# Varying a nanobody against a YukD family protein

The target is a YukD family type VII secretion protein from Bacillota.

Target sequence: MDERVLVEVYVPAAGKYLEILLPVQAQLRSLHIYVAQLLEQTWGLKENSLADCCWYLEQQDILPNFQLTVQEAGIRNGERIVLL

Starting nanobody, numbered sequentially rather than by an antibody scheme: QVQLVESGGGLVQPGGSLRLSCAASGFTISSVSMGWYRQAPGKQRELVARFGHDGSIYYADSVKGRFTISGDNAKNTVYLQMNSLKPEDTAVYYCNAEGYIGKVVPLAVSYWGQGTQVTVSS

Structure prediction before any mutation:
């Protein structure tokens, strides 16, 4: 059973967000690749348009180390992640 | 790209009926868990009815026996039949899809429609 957290991923440039279930053990670097592709496909954006974004954890007011897992970065249910 | 579009809301008298529709595009409703939620002013959004991932059906106690969730795979549409409506049912009703809506990416989502207003009033 993979524990997951429900987060809101917001992209200001697109003015849109998506709620995504993130496995707590996944590394942020690997997740970013999937999150970007998911948003591009869901919203019909150009391939790789979100590839170079970084993550801002709004409630924590930090840019997390991408080598961390979701759990290590303290990302919990209800986290808002802004892609810049 | 993915869309969920609710329709069928409106003004109805107590004891009346409405049928809400949620038309999905960009994914197949049989591949995910579809459900209906509602949110009254000043209250939290609450689950009303949901197809589970295993095909089971859930209803909130407050609507059981009055509301029926159903799906039409050919039209890629989920319905909420609401009978014996009460003023307490007044809310914005939202369609929700939970599951894997993308074909390539192994991440599940919780995706929402924009909502349709239901008002039960004399």
């Amino acid at each position: 059973m993979d524990e997951r957290v429900l987060v809101e991923v917001y992209v200001p440039a697109a003015g849109k967000y998506l709620e995504i279930l993130l496995p707590v053990q996944a590394q942020l670097r690997s997740l970013h690749i999937y999150v970007a592709q998911l948003l591009e496909q869901t919203w019909g954006l150009k391939e790789n348009s979100l590839a170079d974004c970084c993550w801002y954890l709004e409630q924590q007011d930090i840019l997390p180390n991408f080598q961390l897992t979701v759990q290590e970065a303290g990302i919990r249910n209800g986290e808002r992640i802004v892609l810049l | 790209q993915v869309q969920l579009v609710e329709s069928g809301g409106g003004l109805v008298q107590p004891g009346g009926s409405l049928r809400l529709s949620c038309a999905a595009s960009g994914f197949t409703i049989s591949s995910v868990s579809m459900g209906w939620y509602r949110q009254a002013p000043g209250k939290q959004r609450e689950l009303v009815a949901r197809f589970g991932h295993d095909g089971s059906i859930y209803y909130a106690d407050s609507v059981k026996g009055r509301f029926t969730i159903s799906g039409d795979n050919a039209k890629n549409t989920v319905y909420l039949q609401m009978n014996s409506l009460k003023p307490e049912d007044t809310a914005v009703y939202y369609c929700n899809a939970e599951g894997y809506i993308g074909k390539v990416v192994p991440l599940a989502v919780s995706y929402w429609g924009q909502g349709t207003q239901v008002t039960v009033s004399s």

Every structure and binding effect here is a model's prediction, not an experimental finding.

## CDR3 along the target's helix and strand

What happens when the nanobody's CDR3 loop takes p.Val104Asn and p.Leu107Met?

Result: The variant underperforms the starting design in silico by a wide margin, with no reliable pose. Val104 only grazes target Gln41, but Leu107 nestles among target Ile20, Tyr34, Val35 and Leu38. Disturbing that hydrophobic cluster is the likelier cause, though the pair cannot prove it.

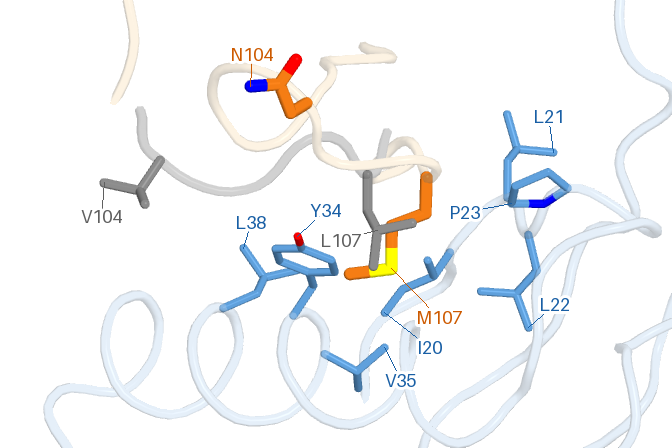
Mutations p.Val104Asn and p.Leu107Met near target Ile20, Tyr34, Val35 and Leu38, with old side chains gray, new ones orange and target residues blue. Dashes in these pictures mark polar contacts in a single prediction; a bond that most other predictions lack is treated as absent in the text.

How does p.Leu107Met fare alongside p.Gly102Phe?

Result: This pair also badly underperforms the start in silico. Gly102 barely reaches target Gln41, and the model cannot place the variant convincingly, so any new contacts are unknown. Suspicion falls on the shared methionine.

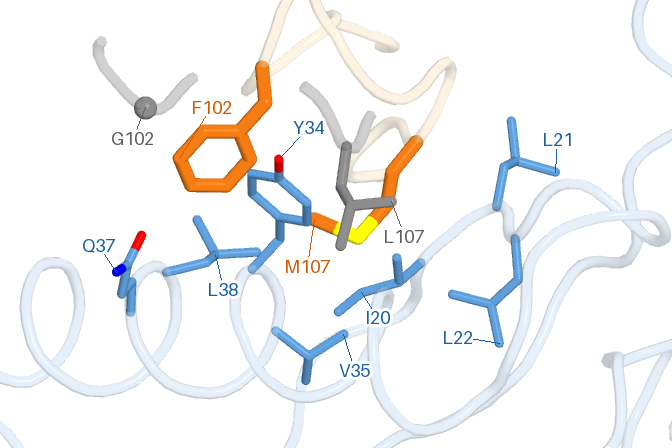
Mutations p.Gly102Phe and p.Leu107Met, with target Ile20, Tyr34 and Leu38.

What about p.Ala108Val, p.Ser110Gly and p.Tyr111Phe?

Result: In silico, the trio heavily underperforms the start and has no dependable pose. Originally, Ala108 and Ser110 make backbone hydrogen bonds with target strand residues Leu21 and Glu19, while Tyr111 rests on target Leu18 and Thr42. A flexible glycine could loosen that strand pairing.

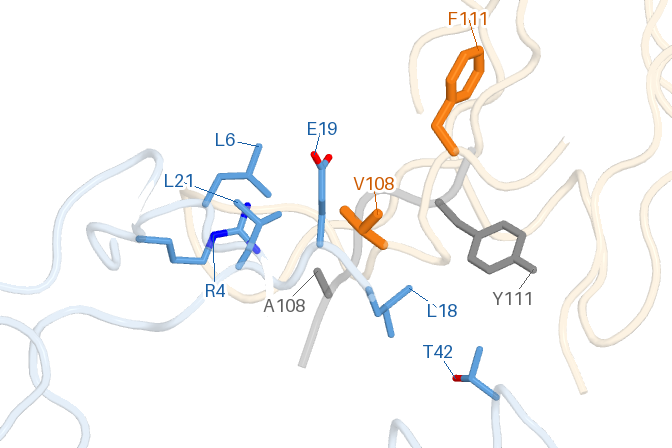
Mutations p.Ala108Val and p.Tyr111Phe laid onto the earlier pose, with target Leu18, Leu21 and Thr42.

## Across the three CDR loops

What comes of p.Ser31Asp in CDR1, p.His53Glu in CDR2 and p.Val105Ile in CDR3?

Result: The variant outperforms the start in silico and becomes the running best. Binder positions 31 and 53 make no lasting target contact before or after. Ile105, one carbon larger than valine, keeps the hold on target helix residues Tyr34, Gln37 and Leu38 and adds Gln41. That reach may help, but the three mutations share the credit.

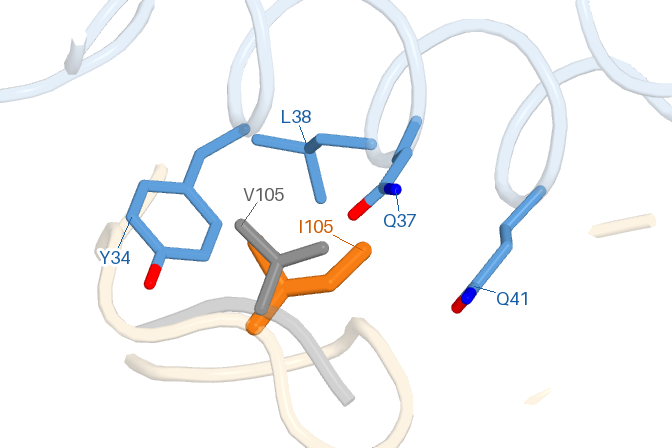
Mutation p.Val105Ile, with target Tyr34, Gln37, Leu38 and Gln41.

How does this running best respond to p.Ala108Leu, p.Ser110Thr and p.Tyr111Asp?

Result: The variant underperforms it severely in silico, and no credible pose emerges. Positions 108 and 110 normally pair with the target strand. Aspartate also puts a charge where the Tyr111 ring covers target Leu18, plausibly a poor trade.

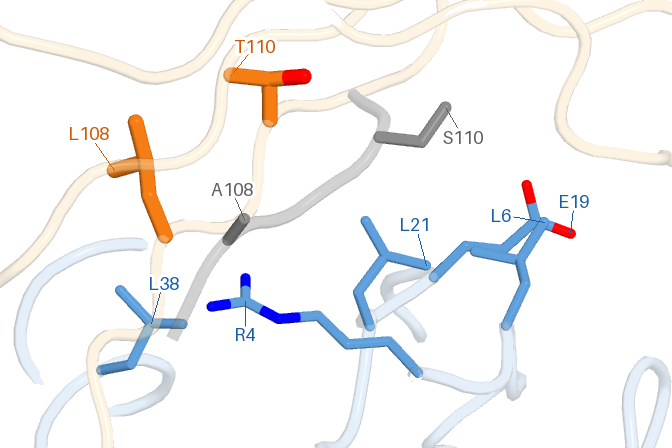
Mutations p.Ala108Leu and p.Ser110Thr, with target Glu19 and Leu21.

And if p.Tyr111Asp comes with p.Ile101Val and p.Ile105Val?

Result: Again the variant greatly underperforms in silico, with its placement uncertain. Ile101 only brushes target Leu38 and Thr42, and valine at 105 already docks in the starting design. That makes Asp111 the leading suspect.

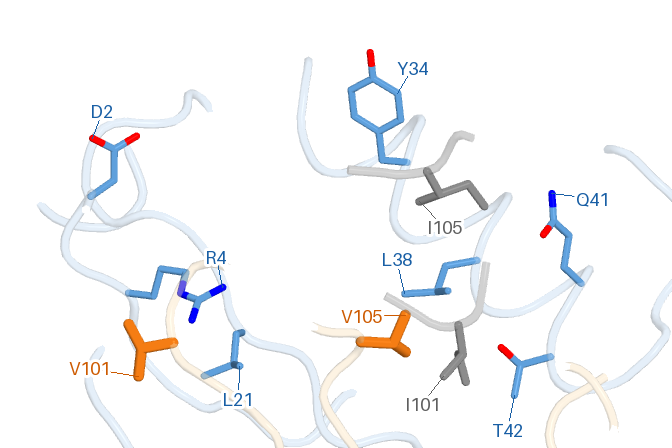
Mutations p.Ile101Val and p.Ile105Val laid onto the earlier pose, with target Tyr34, Leu38 and Thr42.

What do p.Gly102Lys, p.Ile105Gly and p.Ser110Glu do together?

Result: They leave a variant that underperforms drastically in silico and lacks a settled pose. Glycine removes the side chain that lies on the target helix, Glu110 may repel target Glu19, and Lys102 brings charge near target Leu38. Any of these could contribute.

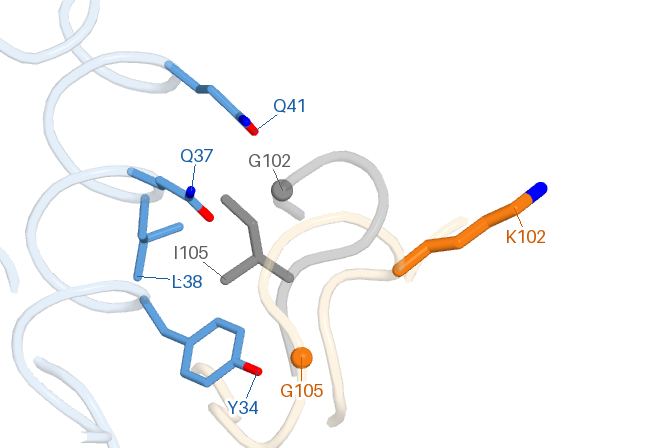
Mutations p.Gly102Lys and p.Ile105Gly, with target Tyr34, Gln37, Leu38 and Gln41.

## The surface around target Leu38

What does p.Leu107Met do alone?

Result: It underperforms the running best by a long way in silico. This one mutation is enough to lose a trustworthy pose. The cluster around target Ile20 and Val35 apparently prefers branched leucine to a longer, floppier chain.

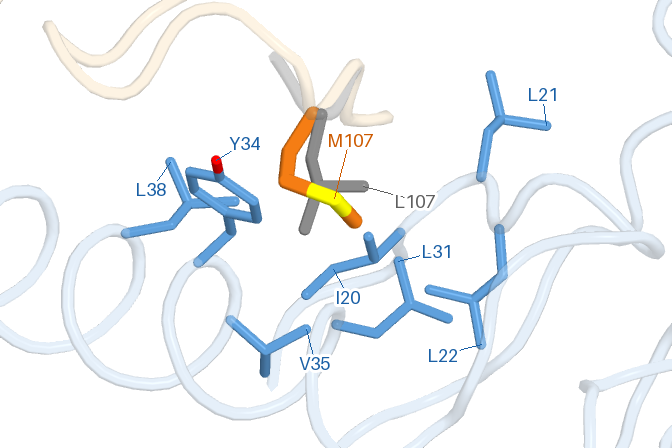
Mutation p.Leu107Met, with target Ile20, Tyr34, Val35 and Leu38.

And p.Gly102Phe alone?

Result: This variant outperforms in silico and takes over as the running best. Where glycine hardly touches target Leu38 and Gln41, the ring lies against both and against Thr42. Covering that surface seems to outweigh two contacts lost at target Gln41: a hydrogen bond from the Lys103 backbone and packing by Ile105.

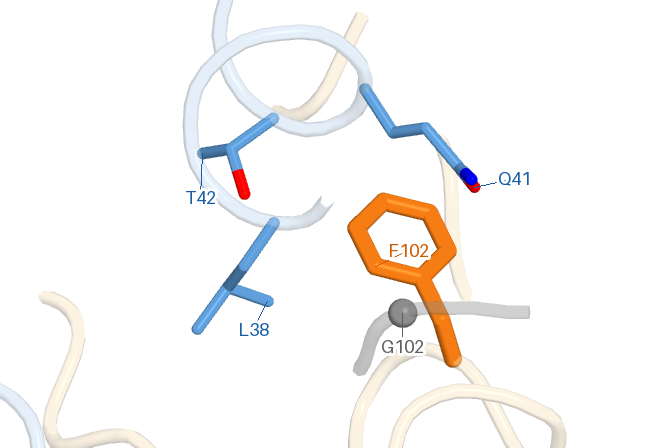
Mutation p.Gly102Phe, with target Leu38, Gln41 and Thr42.

With Phe102 in place, how does p.Leu107Met fare?

Result: It underperforms in silico, though this time a pose survives. Met107 keeps target Ile20 and Leu38 and reaches target Leu31, but gives up Tyr34 and Val35, which suggests a poorer fit.

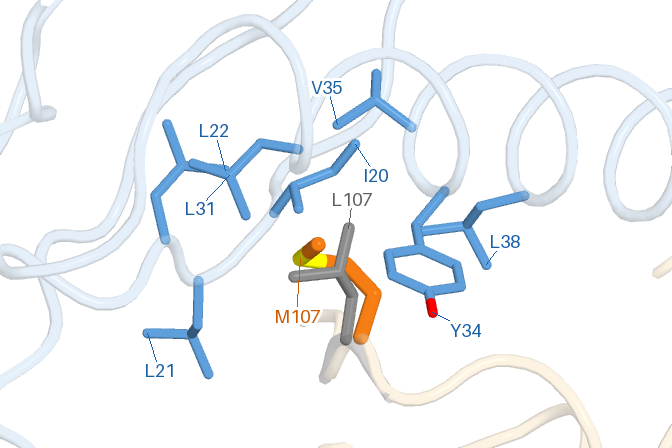
Mutation p.Leu107Met, with target Ile20, Leu31, Tyr34, Val35 and Leu38.

What if p.Ile101Phe accompanies p.Leu107Met?

Result: The pair underperforms the running best in silico. Phe101 loses isoleucine's light touch on the helix, and Met107 meets target Ile20, Leu31 and Tyr34 but not Val35 or Leu38. Ile105 regains target Gln41, yet the binder's Val2 and Tyr111 both let go of target Thr42.

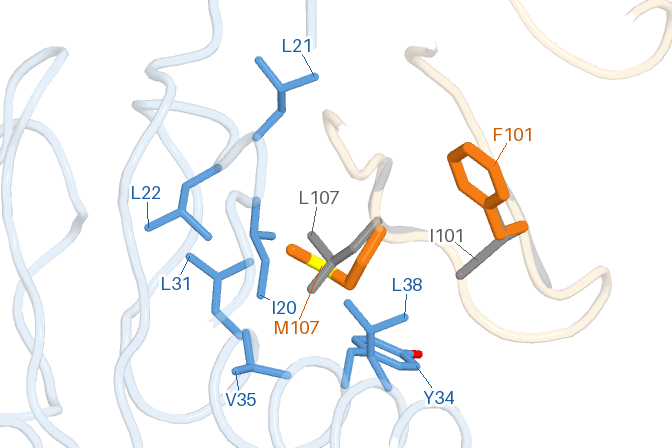
Mutations p.Ile101Phe and p.Leu107Met, with target Ile20, Leu31, Tyr34 and Leu38.

## The target's strand edge and helix end

What follows from p.Val104Thr with p.Ser110Asn?

Result: Outperforming in silico, this variant becomes the running best. Asn110 keeps the backbone bond to target Glu19 and adds a second hydrogen bond to it, as suits an amide beside an acid. Thr104 skims target Tyr34 and Gln41, where valine has no steady contact. The new bond is a plausible cause, though neither mutation is tested alone.

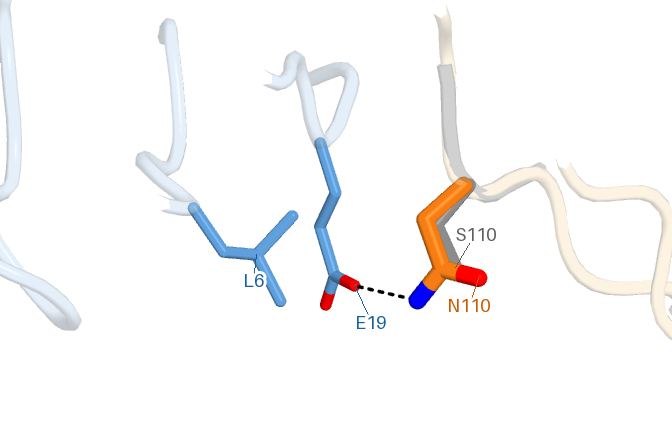
Mutation p.Ser110Asn, with target Leu6 and Glu19.

How do p.Phe102Asn and p.Ala108Phe compare with that design?

Result: They underperform it in silico. Asn102 trades the ring's broad packing for a hydrogen bond to target Gln41, while Phe108 keeps alanine's contacts with target Leu21. Three other binder contacts disappear: Glu98 with target Leu21, Tyr100 with target Arg4, and Ile101 with target Leu38.

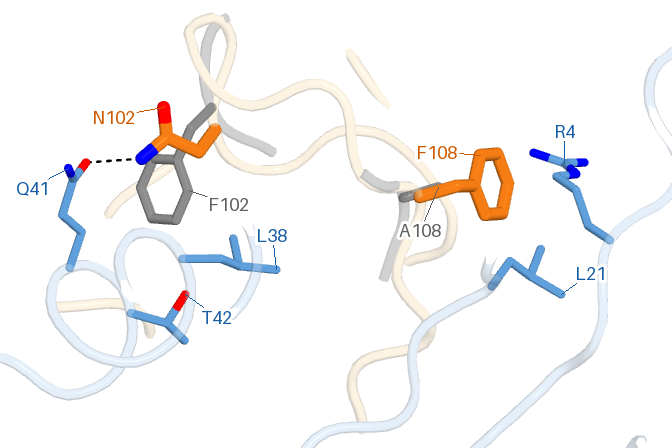
Mutations p.Phe102Asn and p.Ala108Phe, with target Arg4, Leu21, Leu38 and Gln41.

What about p.Asp31Thr, p.Phe102Asp and p.Asn110Ser?

Result: In silico, this combination underperforms too. Asp102 bonds to and packs against target Gln41 but leaves Leu38 and Thr42, and Ser110 retains only the backbone bond to target Glu19. Both losses may matter. Binder position 31 still has no stable contact.

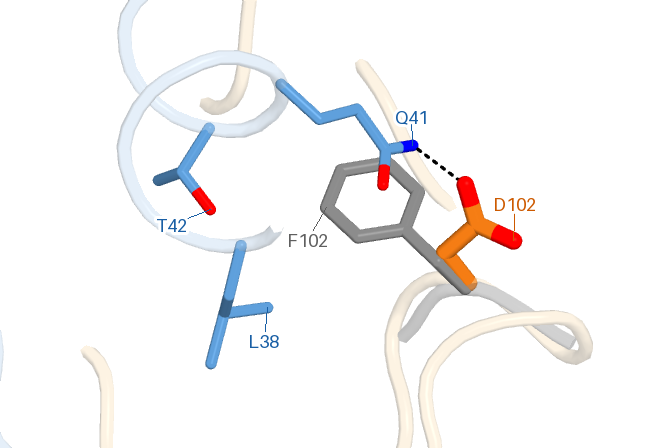
Mutation p.Phe102Asp, with target Leu38, Gln41 and Thr42.

What difference does the single hydroxyl of p.Phe102Tyr make?

Result: The variant underperforms the running best in silico. Tyr102 still packs against target Leu38 and Gln41, and gains hydrogen bonds to Thr42 and to the backbone of Gln41 and Thr42. However, its packing on Thr42 goes, as does binder Ile101's on Leu38. Nonpolar contact seems worth more here than extra hydrogen bonds.

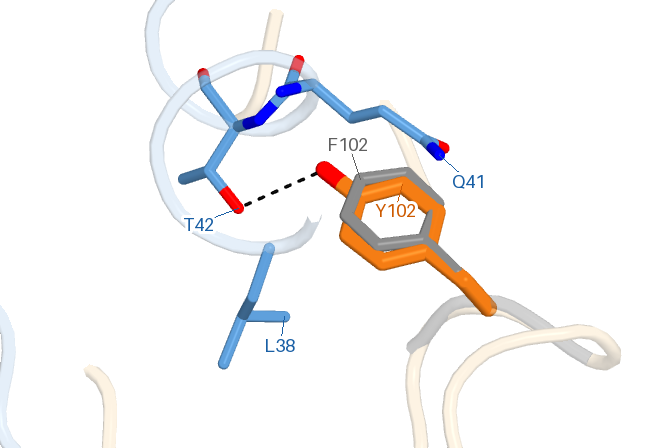
Mutation p.Phe102Tyr, with target Leu38, Gln41 and Thr42.

How does p.Ala108Ile do by itself?

Result: It performs about level in silico, so the running best keeps alanine. Ile108 preserves the contacts with target Leu21 and reaches target Arg4, and Asn110 now packs against target Glu19. Binder Glu98 loses Leu21, perhaps cancelling those gains.

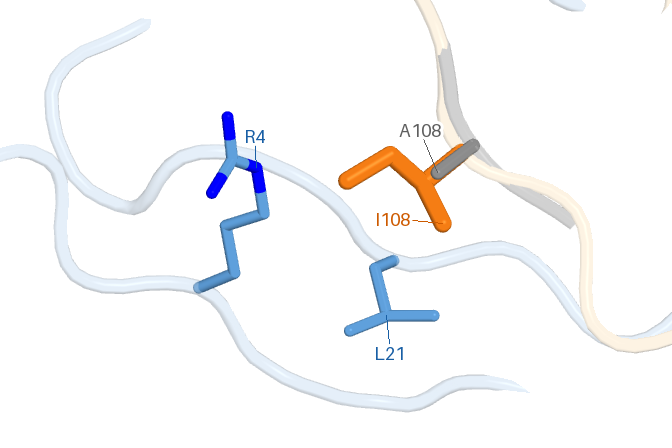
Mutation p.Ala108Ile, with target Arg4 and Leu21.

## The first half of CDR3

What is the effect of p.Glu98Ile with p.Ile105Gly?

Result: The variant underperforms sharply in silico. Ile98 drops glutamate's packing on target Leu21, and Gly105 has no side chain to lay on target Tyr34, Gln37 and Leu38. Neither position keeps a steady contact, so strand and helix both lose a partner.

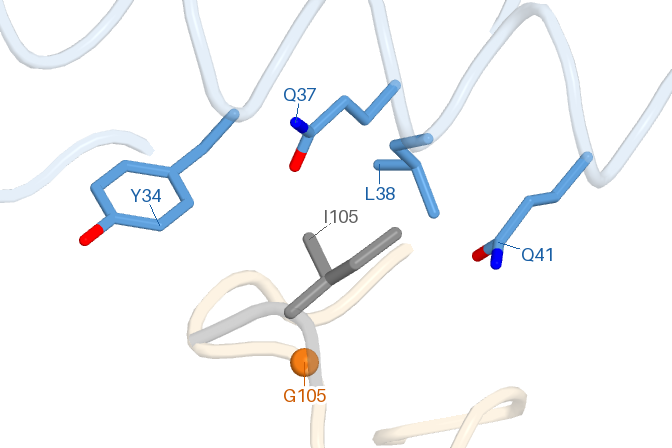
Mutation p.Ile105Gly, with target Tyr34, Gln37 and Leu38.

How do p.Tyr100Glu, p.Phe102Lys and p.Ile105Phe fare?

Result: By a large margin, they underperform in silico. Glu100 loses tyrosine's hydrogen bond to target Arg4, despite its complementary charge. Lys102 keeps target Leu38 and Gln41 but not Thr42, and Phe105 shifts from target Tyr34 to Gln41. Binder Glu98, Ile101 and Val109 also lose packing, suggesting that the whole loop sits less snugly.

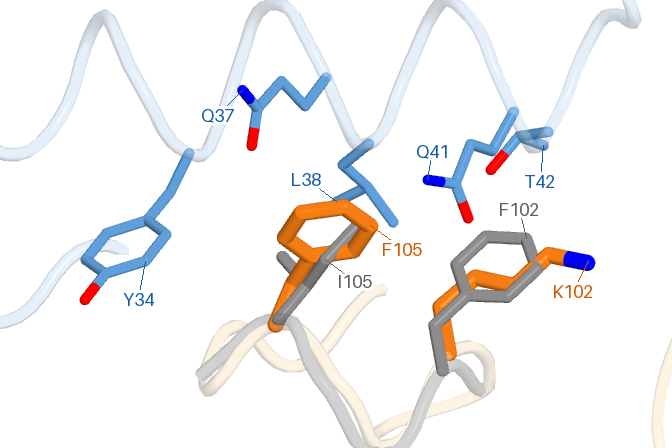
Mutations p.Phe102Lys and p.Ile105Phe, with target Tyr34, Leu38, Gln41 and Thr42.

## What this target wants from a binder

The best design overall carries p.Ser31Asp, p.His53Glu, p.Gly102Phe, p.Val104Thr, p.Val105Ile and p.Ser110Asn. It far outperforms the start in silico, and its interface is predicted with confidence.

Final sequence: QVQLVESGGGLVQPGGSLRLSCAASGFTISDVSMGWYRQAPGKQRELVARFGEDGSIYYADSVKGRFTISGDNAKNTVYLQMNSLKPEDTAVYYCNAEGYIFKTIPLAVNYWGQGTQVTVSS

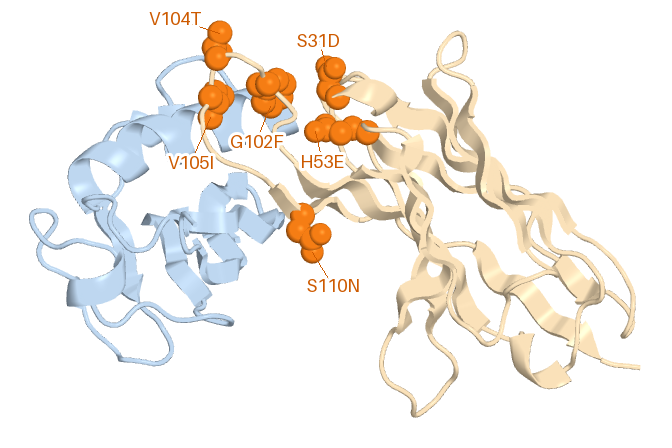
The final complex, with the target pale blue, the binder pale orange and side chains that differ from the start as orange spheres.

The predictions favor a CDR3 that lays hydrophobic side chains on the target helix. That means leucine at 107 among target Ile20, Tyr34, Val35 and Leu38, phenylalanine at 102 over Leu38, Gln41 and Thr42, and a branched aliphatic residue such as isoleucine at 105. Binder Ile101, Pro106 and Val109 fill in around them.

Along the target strand, they favor backbone pairing from binder positions 108 and 110, with alanine or isoleucine at 108 and asparagine at 110 for a further bond to target Glu19. The best design also keeps Tyr111 on target Leu18, Glu98 on target Leu21 and Tyr100 bonded to target Arg4. From the framework, Trp112 bonds to target Glu19, while Gln1 and Val2 meet target Trp43 and Thr42.

The clearest mutations to avoid are methionine at 107 and tyrosine in place of Phe102. On weaker evidence from combined mutations, the predictions also disfavor other polar or charged residues at 102, glycine at 105 and aspartate at 111.